# Minibinder substitutions against an ascorbate-specific PTS EIIA component

The target is the ascorbate-specific PTS system EIIA component from Streptobacillus.

Target sequence: MNIVDSLKDNKSIQLGKNVSNWQEAIELLFEPLLKNGSVKPEYPKAIIDRTNEIGPFYIIGPGIAMPHERGEMGAIKNAFTFLTLNDAIEFPTGEMIDILIGFSATDSETHIAEVIPQIVTLFDDEESFDRIRDKKTPEELLAYIEEIIK

Starting minibinder sequence: QKYFEEYDFESFEEMEEFMEEIGVSEEFLRIFRFFKHDFEQFNEDELDEEEEEKFFEAMKNFVYRVAEKVLNR

Predicted structure:
């Protein structure tokens, strides 16, 4: 699964949205994947439940979170989804998040051997945090990600 | 070849300690710890040795690339 192709094919890039709380951010993030059958309704709920249980361990940078769960919690297809917020929202632990990059991986091989290596490559440069934030259209975002991953 | 391409890390703890010693930013350490945490959530019977090796190599490559930026800047 390639992140650029996944975001294109799923039409799962949402920029400049507004939510009232972090639970709504996770629900909105996965809404495109719910609509196209890539995840079950319980998948985003499981993410919220895990966050309440052990905290948002998936916060990976200033203002950036990667909400996800194990495939058995409701992943139907391998997919990426992307959301930015006009106003950052407070997550448990007090961190303010305005960029959310989610994924569903149907099995451990996809999760560990396909998804994670792409994320590692995308964020191996401190400038990536700011460059992602600077992209104003889905096309600009996809072009940037494609440049870094390829 | 680059200096750190000769490092053959034997554990995630070695990678983490190395990054801390050379002064890698908190953002990169947080990313590394996030991936380590995700890996640790899978039981040994959920991943075979090839998948584990592939992940370990990806993390080593991350460490090499990040270390290159820190040490060669």

Every structure and binding outcome here is a computational prediction, and none has been measured in an experiment.

## Variant 1

True or false: compared with the starting design, L47N, K54M and R65D together change predicted binding very little.

False; predicted binding deteriorates. The variant has no reliable pose, so only the old contacts can be read. Binder Leu47 packs against the target's Ser108 and Ile112, Lys54 grazes its Ala113, and Arg65 forms a salt bridge with its Asp124. A polar residue at 47 and an acid facing an acid at 65 are both plausible causes. The starting sequence remains the working design.

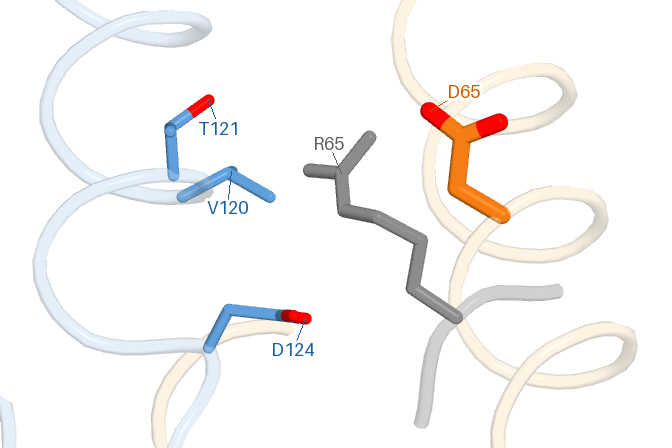
R65D near target Val120, Thr121 and Asp124, with the old side chain in gray, the new one in orange and target residues in blue. Only one of the repeated predictions is pictured each time, with dashes for its possible hydrogen bonds; the text goes by what most predictions agree on, which may be fewer bonds.

## Variant 2

Does the variant with F28L, F34Y and K54A weaken or strengthen the modelled association with the target?

It strengthens the modelled association. On binder helix 3, Leu28 keeps the phenylalanine's contacts with target Asp124, Asp125 and Glu126. Tyr34 still lies against target Tyr58, Ile60 and Met66 but leaves His68. On helix 4, Ala54 grazes target Ala113 as lysine did. These small differences do not single out a cause. All three substitutions enter the working design.

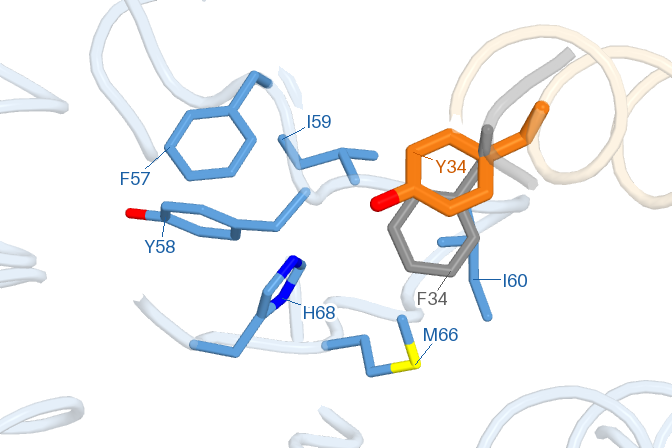
F34Y beside target Tyr58, Ile60, Met66 and His68.

## Variant 3

What do L28F, R30E and F35K do to predicted binding?

They impair it severely, and no dependable pose emerges. In the working design, binder Phe35 sits among the target's Ile60, Met66, Ile116, Ile119 and Val120, a hydrophobic patch that should suit lysine poorly. R30E puts an acid where arginine paired with target Glu95, while L28F simply restores the starting residue. The two new charges are the likeliest causes, and the variant is dropped.

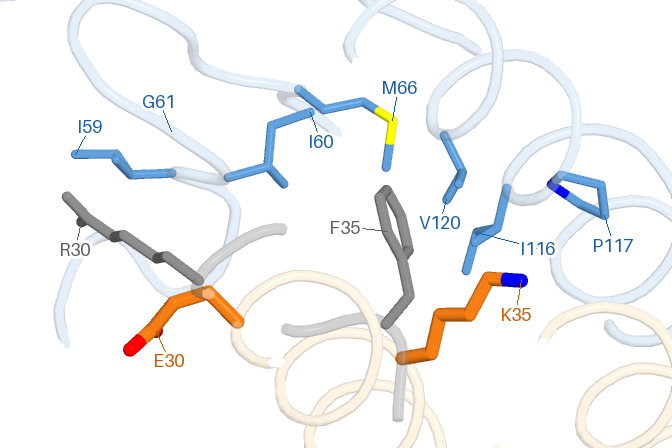
F35K and R30E with target Ile60, Gly61, Met66, Ile116 and Val120.

## Variant 4

What does D45G do to the modelled interaction with the target?

It loosens the modelled interaction. Neither aspartate nor glycine at this binder loop position touches the target steadily, so direct contacts do not explain the result. Glycine may make the loop too flexible, and nearby Leu47 does lose contact with target Ser108. Asp45 stays.

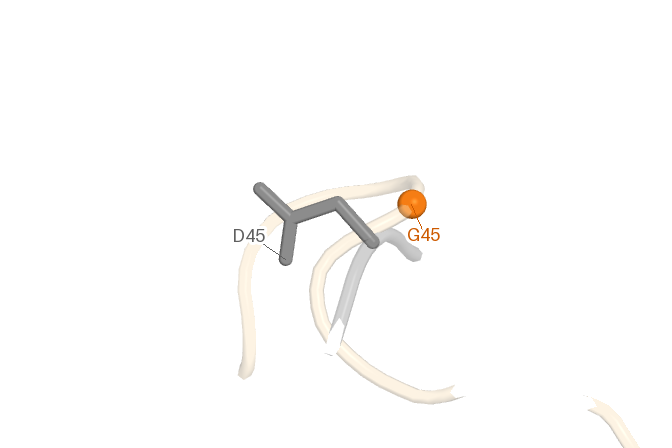
D45G, with no target residue close enough to draw.

## Variant 5

Is the Q41F variant predicted to lose affinity for the target?

Yes, predicted affinity is lost. Binder Gln41, at the end of helix 3, has no lasting target contact, whereas Phe41 reaches the target's Ile54. Its neighbor Phe42, however, leaves target Ser108, His111 and Ile112 for Phe57 and Arg70. The new contact seems a poor trade in this pose, and Gln41 is kept.

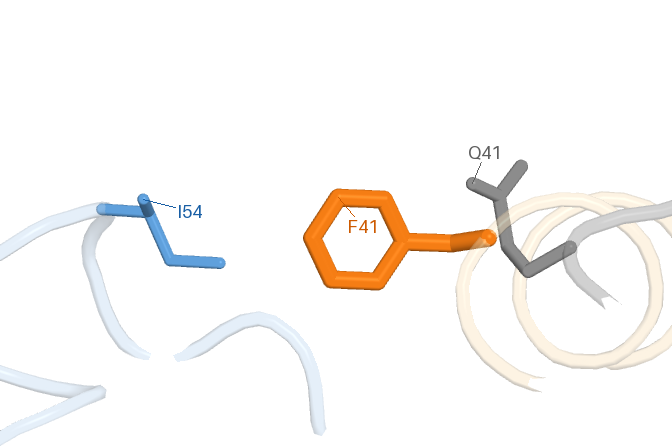
Q41F next to target Ile54.

## Variant 6

The E46S variant and the working design are predicted to bind about equally: true or false?

False; the variant is predicted to bind worse. From the binder's loop, Glu46 forms a salt bridge with target Arg70 and a hydrogen bond with target Ser108. Serine, short and uncharged, only brushes Ser108. Losing both reach and charge probably accounts for the decline, and Glu46 stays.

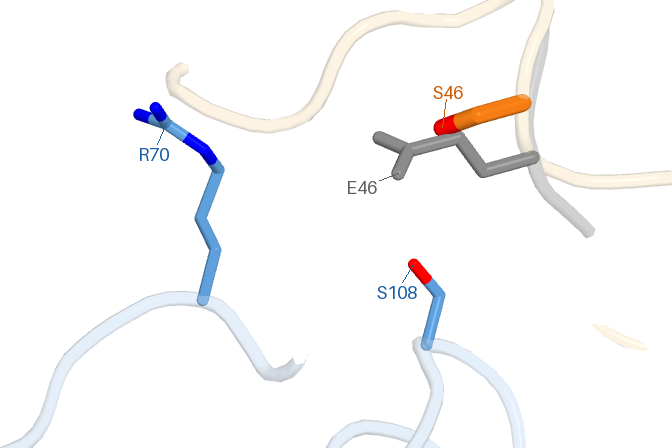
E46S with target Arg70 and Ser108.

## Variant 7

True or false: compared with the working design, Q41F with R65K changes predicted binding very little.

False; predicted binding deteriorates. Binder Arg65, on helix 4, hydrogen-bonds to target Thr121 and pairs with Asp124. Lysine keeps the charge but lacks the broad guanidinium group and hardly reaches either. Phe41 again meets target Ile54 while Phe42 leaves target Ile112. Since Q41F is unfavorable alone, the lysine's share is uncertain. Neither is retained.

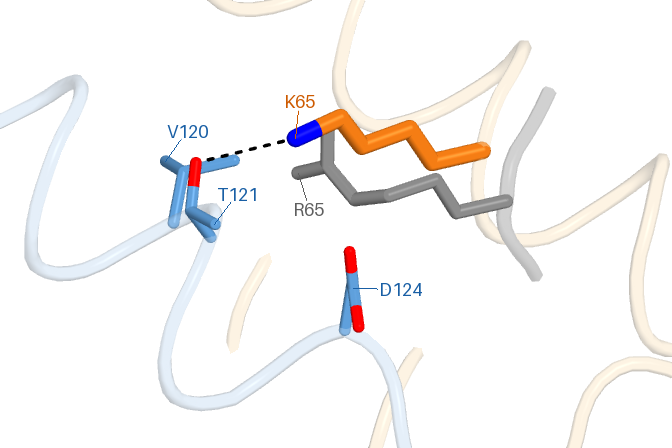
R65K with target Val120, Thr121 and Asp124.

## Variant 8

Does the variant with R30Q, Y34I and F62D weaken or strengthen the modelled association?

It does neither; predicted binding is about the same, although the pose shifts. Binder Gln30 gives up arginine's salt bridge with target Glu95 but hydrogen-bonds to the backbone of target Ile59 and packs on Ile60. Ile34 keeps tyrosine's contacts with target Tyr58, Ile60 and Met66. Asp62 touches target Val120 but, unlike phenylalanine, not Asp124. Gains and losses may cancel, and the working design is unchanged.

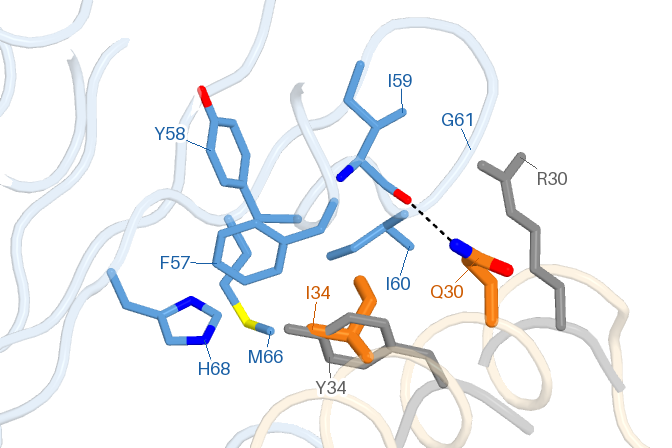
Y34I and R30Q with target Tyr58, Ile59, Ile60, Gly61 and Met66.

## Variant 9

What do E46R and E51D do to predicted binding?

They impair it. Binder Arg46 puts a positive charge beside target Arg70, where glutamate formed a salt bridge. Asp51 remains an acid near target Glu109 and no longer reaches Ala113. Binder Phe42 also loses its hold on target Ser108, His111 and Ile112. Repulsion at 46 is a reasonable suspect, though it is not tested alone. Both substitutions are dropped.

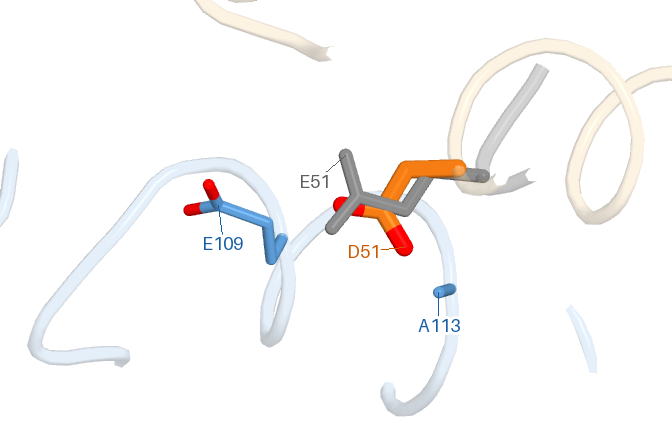
E51D near target Glu109 and Ala113.

## Variant 10

What do E27K and R30Q do to the modelled interaction?

They tighten it. On binder helix 3, Lys27 packs against target Pro62 and Phe129 as glutamate did, but without placing a negative charge near target Glu126. Gln30 loses the salt bridge to target Glu95 and rests on Gly61 and Pro62. Binder Tyr34 also gains a hydrogen bond to the backbone of target Phe57. Relief of repulsion may help, but the credit belongs to the pair, and both join the working design.

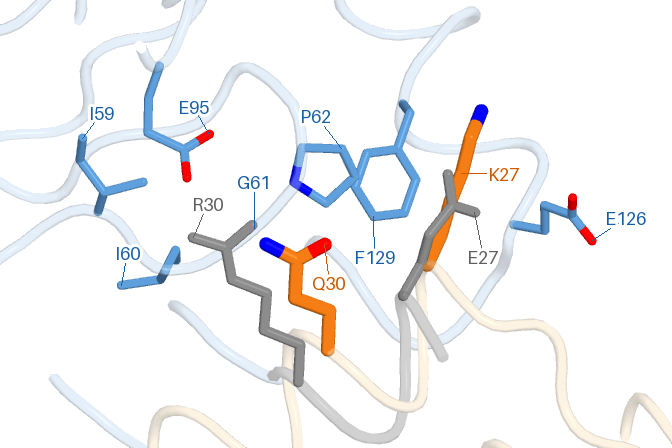
R30Q and E27K with target Gly61, Pro62, Glu95, Glu126 and Phe129.

## Variant 11

Is the E51L variant predicted to lose affinity for the target?

No, it gains predicted affinity. In the working design, Glu51 on binder helix 4 hydrogen-bonds to target Ser108 and the backbone of Glu109. Leucine instead packs against both and against Ile112. Nonpolar packing, with no acid beside Glu109, appears to be worth more than those bonds. Binder Glu46 also regains its salt bridge with target Arg70, and Arg65 its hydrogen bond to target Thr121. Leu51 is carried forward.

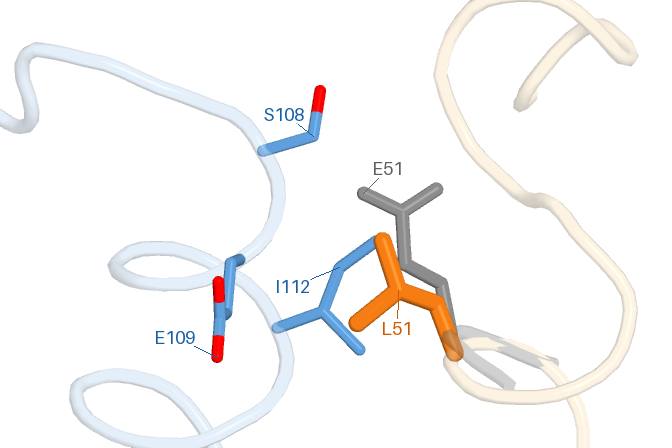
E51L against target Ser108, Glu109 and Ile112.

## Variant 12

The N43Q variant and the working design are predicted to bind about equally: true or false?

True, about equally in the prediction. Binder Asn43, in the loop, only skims target Arg70, and the longer glutamine has no consistent contact. The salt bridge from binder Glu46 to Arg70 disappears without evident cost, which suggests that this bond is not the whole of Glu46's value. Asn43 is kept.

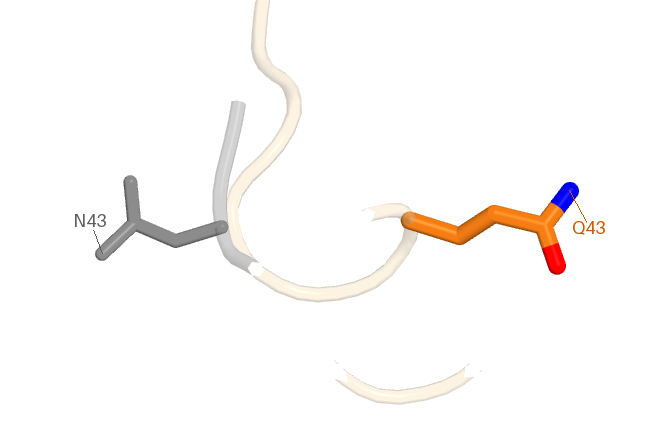
N43Q, with the old binder laid onto the new pose and no target residue close enough to draw.

## Variant 13

True or false: compared with the working design, S11N with Q41F changes predicted binding very little.

False; predicted binding deteriorates. Neither binder position touches the target steadily before or after, so the contacts offer no explanation. Every variant carrying Phe41 has fared worse, here even without the Ile54 contact, so that contact cannot be the general cause. The effect of Asn11 is unknown, and both are dropped.

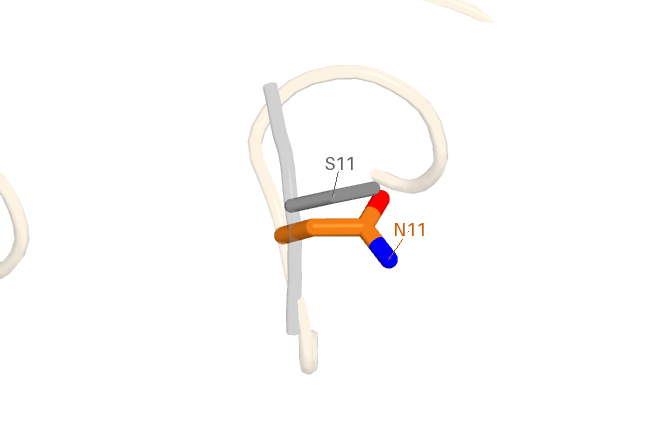
S11N, with no target residue near enough to show.

## Variant 14

Does the Y34F variant weaken or strengthen the modelled association?

It weakens the modelled association. Binder Phe34 keeps the packing on target Tyr58, Ile59 and Ile60 and adds Met66, but cannot hydrogen-bond to the backbone of target Phe57. Because the side chains differ only by a hydroxyl, that bond probably matters in this pose. Tyr34 stays.

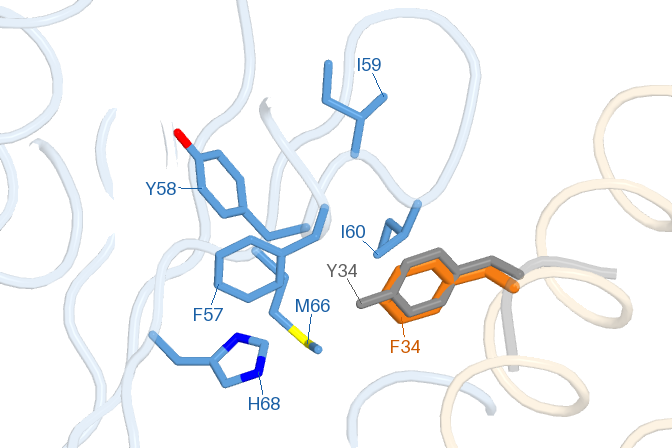
Y34F along target Phe57, Tyr58, Ile59, Ile60 and Met66.

## Variant 15

What does Y34L do to predicted binding?

It impairs it. Binder Leu34 packs against target Phe57, Tyr58, Ile60 and His68, but loses Ile59 and the backbone hydrogen bond. This again suggests a role for the hydroxyl, and Tyr34 is retained. Isoleucine was tolerated in variant 8, but alongside other substitutions, in a shifted pose, and against a design that lacked this bond.

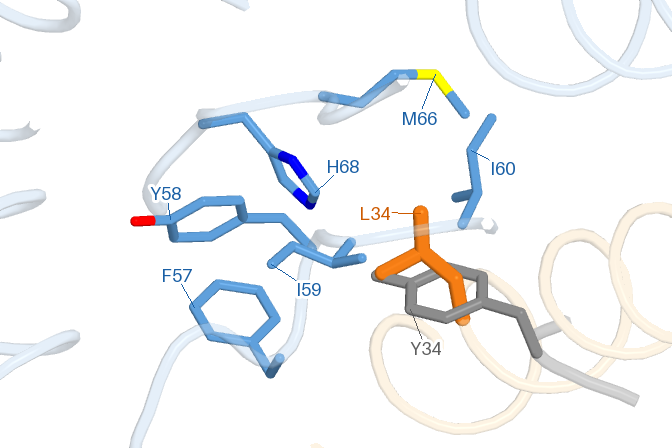
Y34L along target Phe57, Tyr58, Ile59, Ile60 and His68.

## Variant 16

What do D45G and E52K do to the modelled interaction?

They loosen it. Neither binder position has a steady target contact with either side chain. Elsewhere, binder Glu46 loses its salt bridge with target Arg70, and Arg65 its hydrogen bond to target Thr121. The outcome matches that of D45G alone, perhaps again through loop flexibility, so nothing firm can be said of Lys52. Neither is kept.

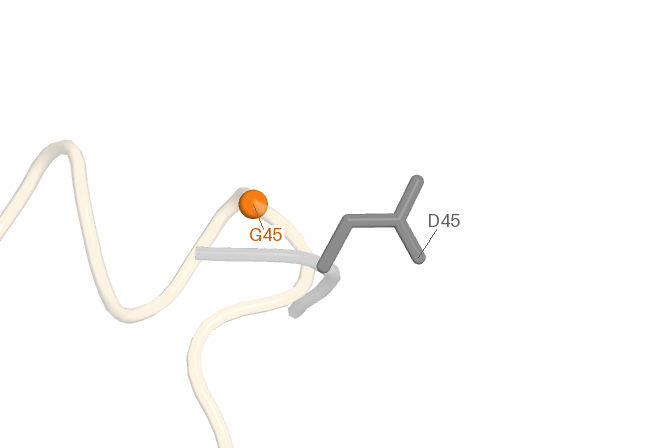
D45G, with the old binder laid onto the new pose and no target residue within drawing range.

## Variant 17

Is the variant with F35Y, F42L and E46V predicted to lose affinity for the target?

Yes, the predicted loss is large. Binder Tyr35 brings a hydroxyl to a hydrophobic patch, keeping target Ile116 and Val120 but losing Met66. Leu42 retains target Ile112 but not His111, and Val46 cannot pair with target Arg70. Binder Tyr34 also loses its hydrogen bond to the target backbone. Several sites suffer at once, so no single substitution can be blamed, and all are dropped.

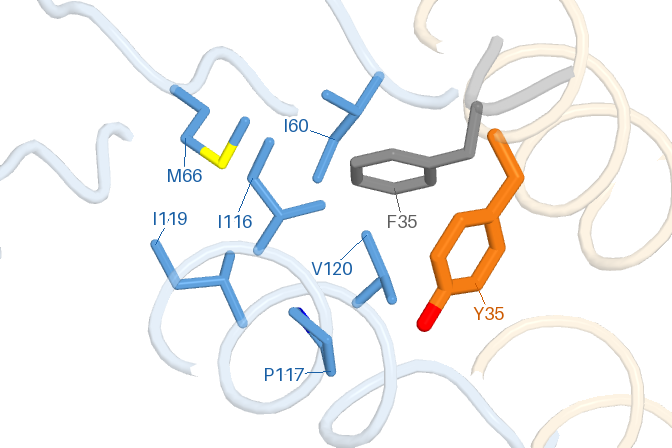
F35Y among target Ile60, Met66, Ile116, Ile119 and Val120.

## What the target wants from a binder

The best design overall is variant 11, which carries E27K, F28L, R30Q, F34Y, E51L and K54A. It is predicted to bind far better than the starting design, with a confidently modelled interface.

Final sequence: QKYFEEYDFESFEEMEEFMEEIGVSEKLLQIFRYFKHDFEQFNEDELDEELEEAFFEAMKNFVYRVAEKVLNR

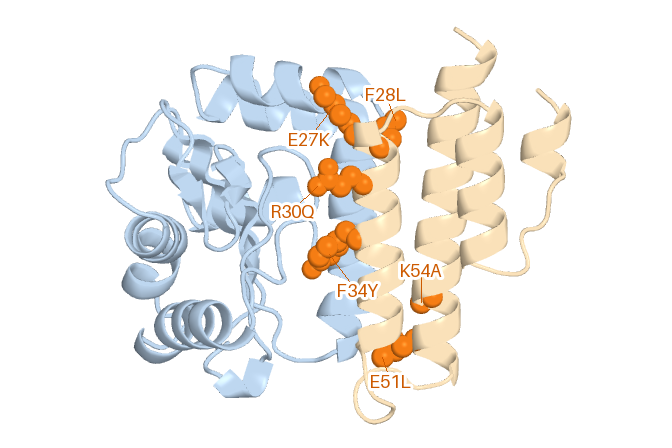
The final complex, with the target in pale blue, the binder in pale orange and side chains that differ from the start as orange spheres.

The predictions favor a nonpolar center. Binder Ile31 covers target Ile60, Phe123 and Phe129, and Phe35 covers target Met66, Ile116 and Val120. Binder Phe42, Leu47, Leu51 and Phe55 gather around target Ile112, while Met59 and Phe62 meet target Val120. Of these, only position 51 is tested alone, and leucine does better there than glutamate.

Around this center, the predictions favor well-matched polar groups. Position 34 prefers tyrosine, which both packs on the target's Tyr58 to Ile60 loop and hydrogen-bonds to its Phe57 backbone. Position 46 prefers glutamate near target Arg70. The target's acidic Asp124 and Asp125 are met by binder Arg65, Lys69 and Arg73. Lys27 and Gln30 are favored as a pair near target Pro62, and Leu28 and Ala54 only as part of a set with Tyr34.

The predictions disfavor glycine at binder position 45 and phenylalanine at 41, although neither original residue touches the target steadily in the final design. They also disfavor serine at 46 and phenylalanine or leucine at 34. On the weaker evidence of combined substitutions, they argue against charged or polar groups at 35 and 47, against replacing Arg65, and against like charges facing the target's Arg70, Glu95 or Asp124.